Interviewer: How does a nanobody grip a surface that mixes greasy strand side chains with charges and polar loops? That is the problem at this site on a WYL domain-containing protein from Alphaproteobacteria.

The target: MPSVTFEAFRQAIVSKKQIVCTYHGLIREVCPHTLGYNQAGGEQALVFQFAGQSSKGLPPGGEWRCLDLSQVNSVSARDGQWHTAPNHSLPQTCVARVTAEVSH

The starting nanobody: DVQLVESGGGLVQPGGSLRLSCAASGDTFSINNAGWYRQAPGKQRELVATIANDGSTDYADSVKGRFTISRDNAKNTVYLQMNSLRPEDTAVYYCNAVELRTRTPSKNYWGQGTLVTVSS

This is the structural model for those sequences.
């Protein structure tokens, strides 16, 4: 049965909403793009972080993150500008079994 | 607007202790997440410790068991107690505070830094 966090991310993807959450003790403001499971069955999301904190500093314009949803806390969705980046060149290994993906 | 002022840095011998303070000033300010970062000469700034609005804390592996972050919301102040200091802890320490906003990206506030030197 999917977690409350997983369902919150699913709804944000469907409605193109931003997610504000805490991940590894840091506030993340993200636009979730892909949701599903890794090869071990853990809940994962590929997100674009456009604001908030990072351990080394967030680059201008934001950065792609692969989130282990079991370590995501304090989730809330909100309206706002959708943030994304051009097709990134990295293989999409964050989410092995995709259950939801943002529409173009 | 909000200003963060760090204090408590200085020169200390290995094994010593220091307590850093970060006071937020300005009109009305509500700290959500706060943290301490440090930057050693020639290195990139790195996270040391964080404290969430609910009081939960997190630490870099290199400081676990030696450093303690805490906050006093009534005084809008965040602290870093540093014990068992080592030469590798030498750095400028920066306070960070986050203001969450409902319709716009959050705002990060940074202090100007306080120098900690650990040397014989």
């Amino acid at each position: 049965m999917p977690s409350v966090t997983f369902e919150a991310f699913r709804q944000a993807i469907v409605s193109k909403k931003q997610i504000v959450c805490t991940y590894h003790g840091l506030i993340r403001e993200v636009c979730p793009h892909t949701l599903g499971y890794n090869q071990a069955g853990g809940e994962q999301a590929l997100v674009f972080q456009f604001a908030g904190q990072s351990s080394k500093g967030l680059p201008p314009g934001g950065e792609w993150r692969c989130l282990d949803l079991s370590q995501v806390n304090s989730v809330s969705a909100r309206d706002g500008q959708w943030h994304t980046a051009p097709n990134h060149s990295l293989p999409q290994t964050c989410v092995a079994r995709v259950t939801a993906e943002v529409s173009h | 607007d909000v200003q963060l002022v760090e204090s408590g840095g200085g020169l200390v011998q290995p094994g010593g202790s220091l307590r850093l303070s970060c006071a937020a000033s300005g009109d009305t300010f509500s700290i959500n997440n706060a943290g301490w970062y440090r930057q050693a000469p020639g290195k990139q700034r790195e996270l040391v410790a964080t404290i969430a609005n609910d009081g939960s804390t997190d630490y870099a592996d290199s400081v676990k068991g030696r450093f303690t972050i805490s906050r006093d919301n009534a005084k809008n102040t965040v602290y870093l107690q540093m014990n068992s200091l080592r030469p590798e802890d030498t750095a400028v320490y920066y306070c960070n505070a986050v203001e969450l906003r409902t319709r716009t990206p959050s705002k990060n506030y940074w202090g100007q830094g306080t120098l900690v030197t650990v040397s014989s």

Designer: It has to cover the hydrophobic groups while giving any polar group it buries a hydrogen-bond partner. Nothing here is measured; structures and outcomes alike are computed predictions. Numbering runs sequentially along each chain, with no antibody scheme. Every edit is in the binder, and each mutant is built on and compared with the best design so far, the reference.

Interviewer: Is binding lost with V98W/T102W/N108Q?

Designer: Yes, predicted binding declines sharply. In the reference's CDR3, V98 rests against target Q53, T102 grazes target R78, and N108 hydrogen-bonds to the backbone of target G52. Two tryptophans may be too bulky, but the mutant has no reliable pose to show it.

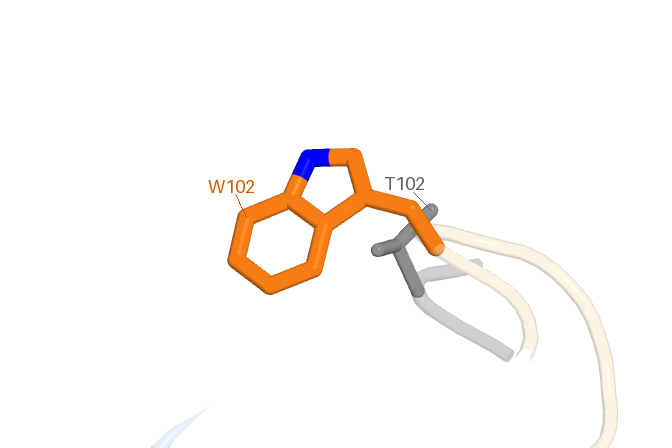
T102W overlaid on the reference pose, old side chain gray and new orange, with no target residue (blue elsewhere) near enough to draw. Dashes in these pictures mark polar contacts in a single prediction; the discussion ignores those that don't recur across predictions.

Interviewer: Good or bad for binding: V98Q/S106N?

Designer: Very bad, by prediction. CDR3's S106 hydrogen-bonds to target E29 through both backbone and side chain, a geometry asparagine may not match. Glutamine also replaces the compact valine beside target Q53. The mutant cannot be placed with confidence.

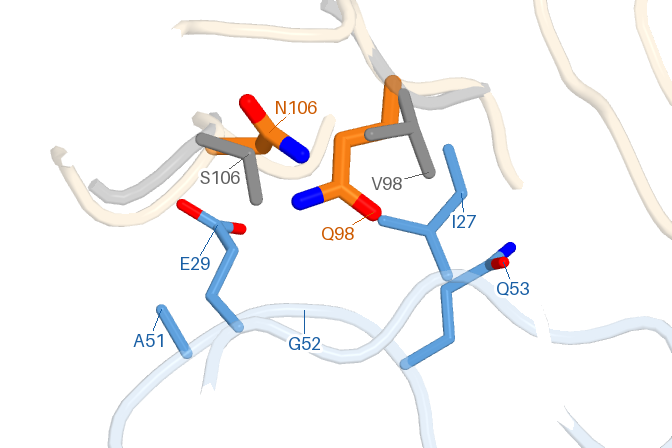
S106N and V98Q overlaid on the reference pose, near target I27, E29 and Q53.

Interviewer: I'm thinking about N32L/L100T/R101W. Worth it?

Designer: Probably not; binding is predicted to fall steeply. CDR1's N32 brushes target I27, CDR3's L100 packs against it, and the R101 backbone bonds to target R78. Threonine offers less hydrophobic surface than leucine, but without a trustworthy pose the cause stays open.

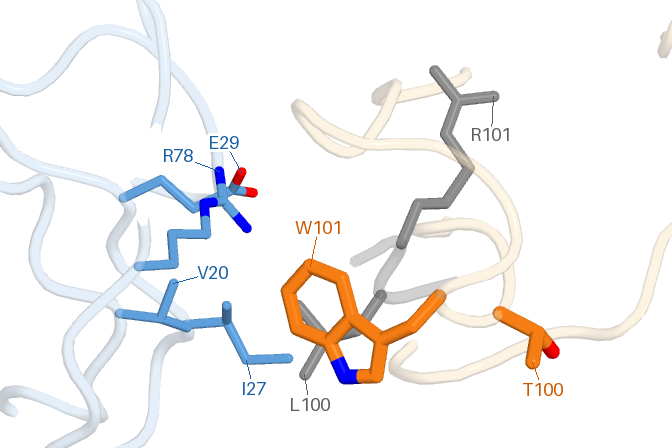
R101W and L100T with target V20, I27, E29 and R78.

Interviewer: What does N96I/L100I/T104R do to the strength of the complex?

Designer: It greatly weakens the modelled complex, leaving its arrangement uncertain. All three sit in CDR3. Isoleucine cannot make N96's side-chain hydrogen bond to target Q53, and it branches differently from L100 against target I27. T104 only skims target E29 and R78, whose charges could respectively attract and repel an arginine.

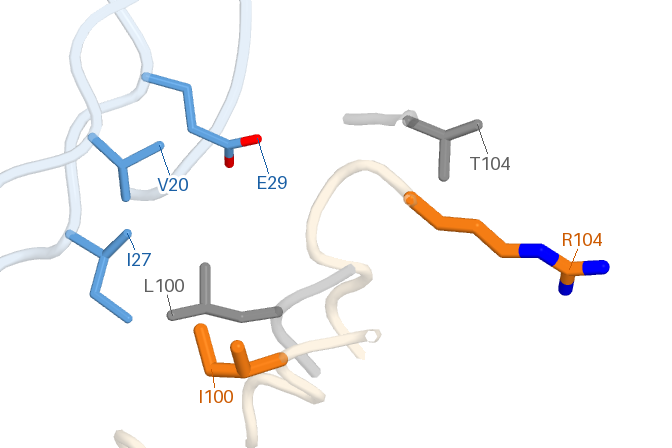
L100I and T104R overlaid on the reference pose, with target V20, I27 and E29.

Interviewer: Would L100K/S106V make the binder better?

Designer: Probably not; the prediction looks far worse, with no settled pose. Lysine brings a charge where leucine meets target I27, and valine lacks the hydroxyl that serine offers target E29. Either mismatch could matter.

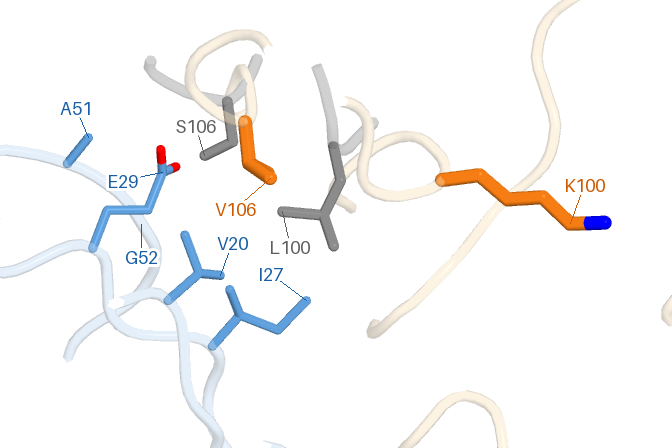
S106V and L100K with target V20, I27, E29 and G52.

Interviewer: Is D58E/P105Y a stronger binder than the reference, or a weaker one?

Designer: A much weaker one, as computed. CDR2's D58 hardly reaches target H24 and G25, while CDR3's P105 lies against target F50. Losing proline might loosen the loop, though the new contacts are too uncertain to read.

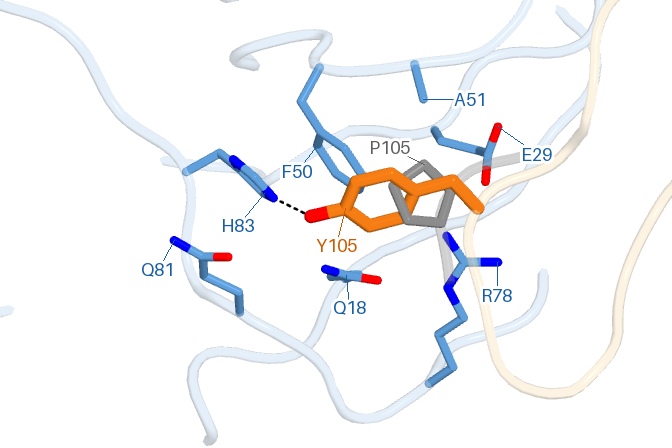
P105Y with target E29, F50, A51 and R78 among its neighbours.

Interviewer: Is binding lost with L100R/N108P?

Designer: Yes, a large decline is predicted, and no dependable pose emerges. Arginine puts charge at the hydrophobic contact with target I27. Proline constrains CDR3 and cannot donate N108's hydrogen bond to the target G52 backbone.

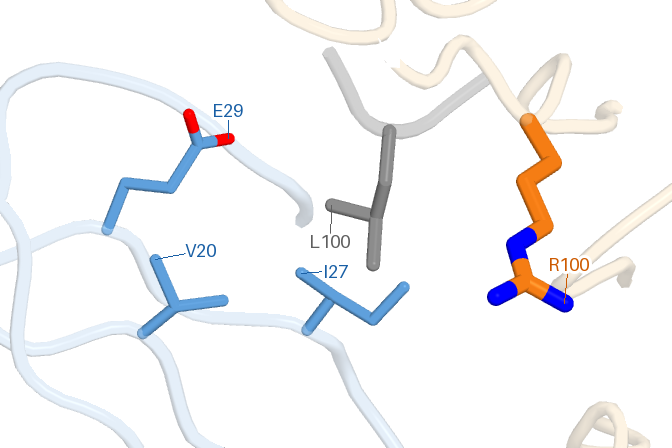
L100R overlaid on the reference pose, near target V20, I27 and E29.

Interviewer: Good or bad for binding: N32L/L100S?

Designer: Bad, by a wide predicted margin. Both positions face target I27, N32 only marginally. Adding a leucine in CDR1 may not make up for removing one in CDR3, although the mutant's placement is unresolved.

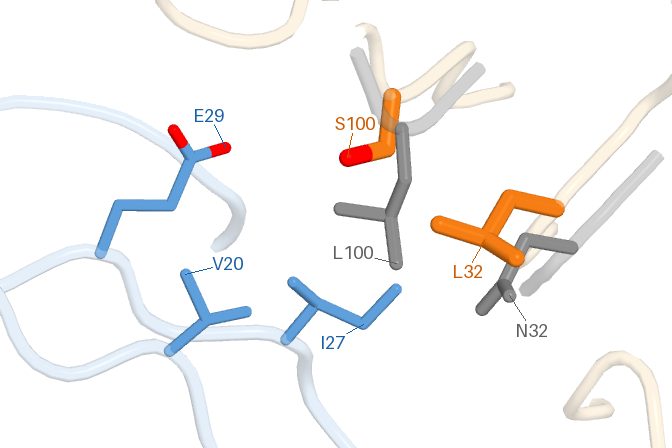
L100S and N32L with target V20, I27 and E29.

Interviewer: Is A52P/D58Y/T104S worth making?

Designer: Probably, yes. A large gain in binding is predicted, and this becomes the reference. In CDR2, A52 has no steady contact, whereas proline sits against target G25. Y58 turns aspartate's glancing approach into packing against target H24 and G25. Glycine leaves its backbone exposed, which plausibly suits both rings. S104, like threonine, only skims target E29 and R78.

Elsewhere, binder N33 gains packing with target Q53, binder L100 reaches target V20, and binder D54 hydrogen-bonds to target S74. No single edit can take the credit.

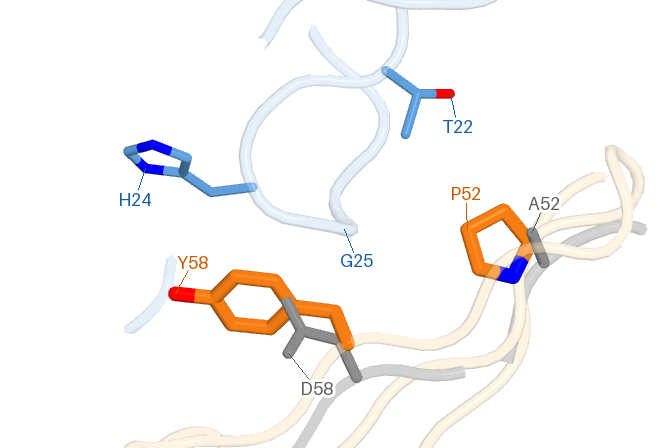
D58Y and A52P with target T22, H24 and G25.

Interviewer: What does N33H/T50W/N96F do to the complex?

Designer: It weakens it severely in the prediction. In the new reference, CDR1's N33 and CDR2's T50 hydrogen-bond to the target G25 backbone, while N33 and N96 bond to target Q53. Three larger rings may disrupt that network; no credible pose remains.

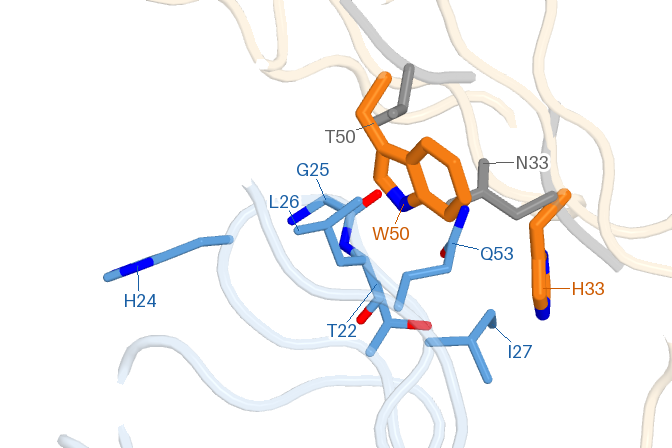
N33H and T50W overlaid on the reference pose, near target G25, L26, I27 and Q53.

Interviewer: Would S104P/S106G make the binder better?

Designer: Probably not; its predicted binding looks far worse. P104 gains packing against target R78, and binder N33 adds a backbone bond to target Q53. G106 keeps the backbone bond to target E29 but loses serine's side-chain bond to it, and the bond to target G52. The missing hydroxyl or altered loop flexibility could outweigh the gains.

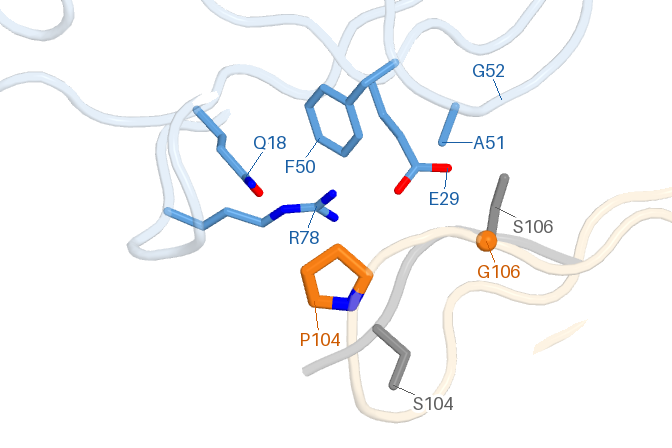
S106G and S104P with target E29, G52 and R78 among their neighbours.

Interviewer: Which describes N33Y/L100F/R101H: stronger than the reference, or weaker?

Designer: Far weaker, as modelled. F100 keeps leucine's contacts with target V20, I27 and E29, and H101 keeps the backbone bond to target R78. Y33 still touches target I27 and Q53 but loses asparagine's hydrogen bonds, and binder D54 lets go of target S74. That suggests packing alone cannot replace the polar pairing.

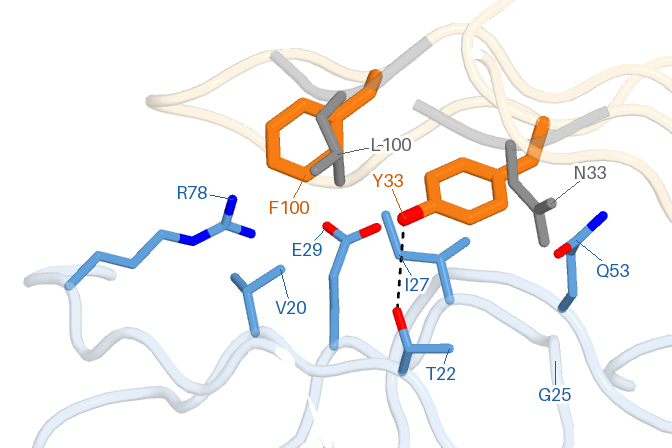
N33Y and L100F with target V20, G25, I27, E29 and Q53.

Interviewer: Is binding lost with T28I/E99I?

Designer: No, a gain is predicted, and both edits join the reference. Neither position 28 in CDR1 nor 99 in CDR3 contacts the target steadily, before or after, and binder D54 loses its bond to target S74. The contacts don't explain this improvement.

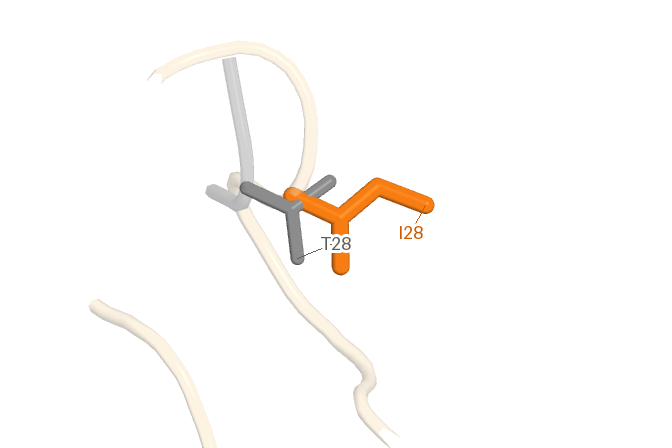
T28I, with no target residue near enough to draw.

Interviewer: Good or bad for binding: T50R/T102I?

Designer: Very bad in the prediction, with no clear docking arrangement. T102 merely brushes target R78, but T50 bonds to the target G25 backbone, where a long, charged arginine may not fit.

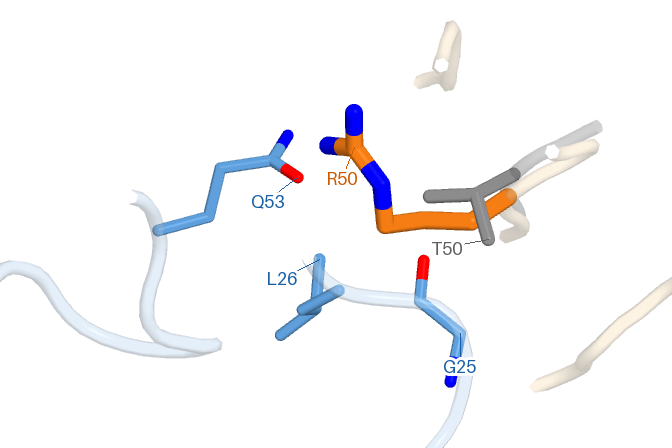
T50R overlaid on the reference pose, near target G25, L26 and Q53.

Interviewer: How about N32V/V98L/L100G? Worth it?

Designer: Probably not; binding is predicted to fall. V32 now packs against target I27, and L98 keeps valine's contacts with target I27 and Q53, but G100 loses all of leucine's. In the framework, Y37 loses its bond to the target S54 backbone, and L47 its backbone bond and packing with target S55. New contacts from binder T50, D54 and N108 to target G25, S74 and Q53, respectively, apparently don't compensate.

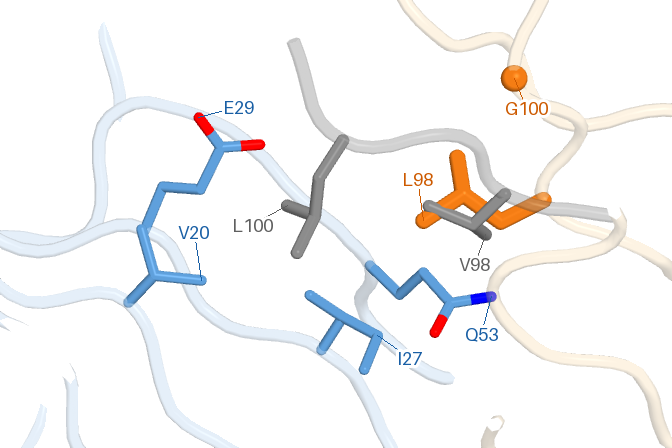
V98L and L100G with target V20, I27, E29 and Q53.

Interviewer: What does V98Q/L100M do to the strength of the complex?

Designer: It is expected to weaken it greatly. Q98 scarcely reaches target I27 and Q53, and M100, though hydrophobic, holds no steady contact. The same losses and gains appear elsewhere as in the previous mutant, suggesting that changing this CDR3 pair shifts how the whole nanobody sits.

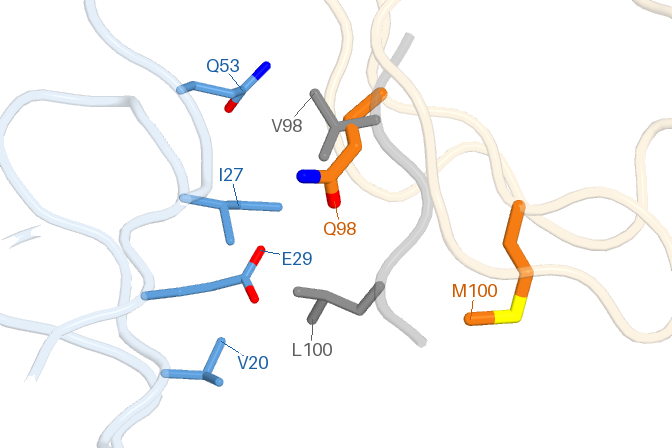
V98Q and L100M with target V20, I27, E29 and Q53.

Interviewer: Would N33K/Y58R/L100I make the binder better?

Designer: Probably not; it is predicted to be far worse and lacks a convincing pose. Long cations replace the asparagine bridging target G25 and Q53 and the ring against target H24 and G25, while isoleucine reshapes the side chain facing target V20 and I27. Any of these could contribute.

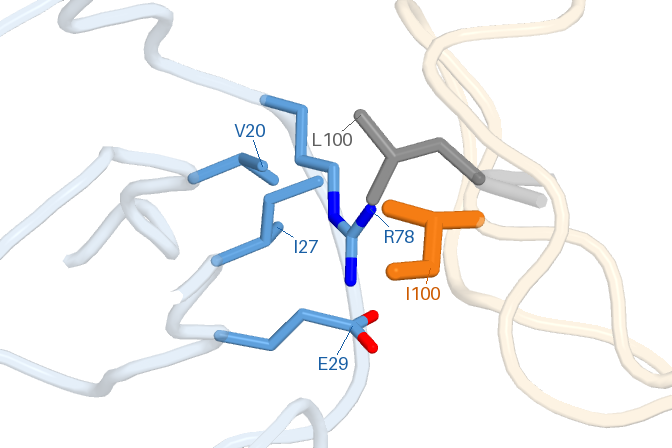
L100I with target V20, I27, E29 and R78.

Interviewer: Which design comes out best?

Designer: The one carrying T28I/A52P/D58Y/E99I/T104S. Its predicted binding is far better than the starting design's, with moderate confidence in the interface.

Its sequence: DVQLVESGGGLVQPGGSLRLSCAASGDIFSINNAGWYRQAPGKQRELVATIPNDGSTYYADSVKGRFTISRDNAKNTVYLQMNSLRPEDTAVYYCNAVILRTRSPSKNYWGQGTLVTVSS

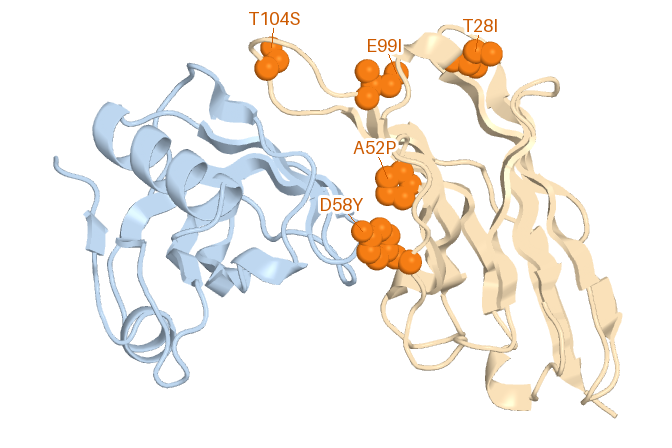
The final complex, target pale blue and binder pale orange, with side chains that differ from the start as orange spheres.

Interviewer: So what does this target want from a binder?

Designer: The predictions favor compact hydrophobic packing alongside short polar side chains. Binder V98 and L100 cover target I27, with leucine also reaching target V20. Binder N33, T50 and N96 supply hydrogen bonds around target G25 and Q53, and S106 pairs with target E29 and G52. An aromatic ring at binder position 58 appears to suit target H24 and G25. Framework Y37 and L47 hold the target's S54–S55 loop, binder P105 meets target A51, and binder R101 engages target R78 through its backbone.

They disfavor mutants that put bulk or charge at those short polar positions, remove the S106 hydroxyl, or replace V98 or L100, even with other hydrophobic residues. Because every mutant combines edits, each preference for a single position remains an inference.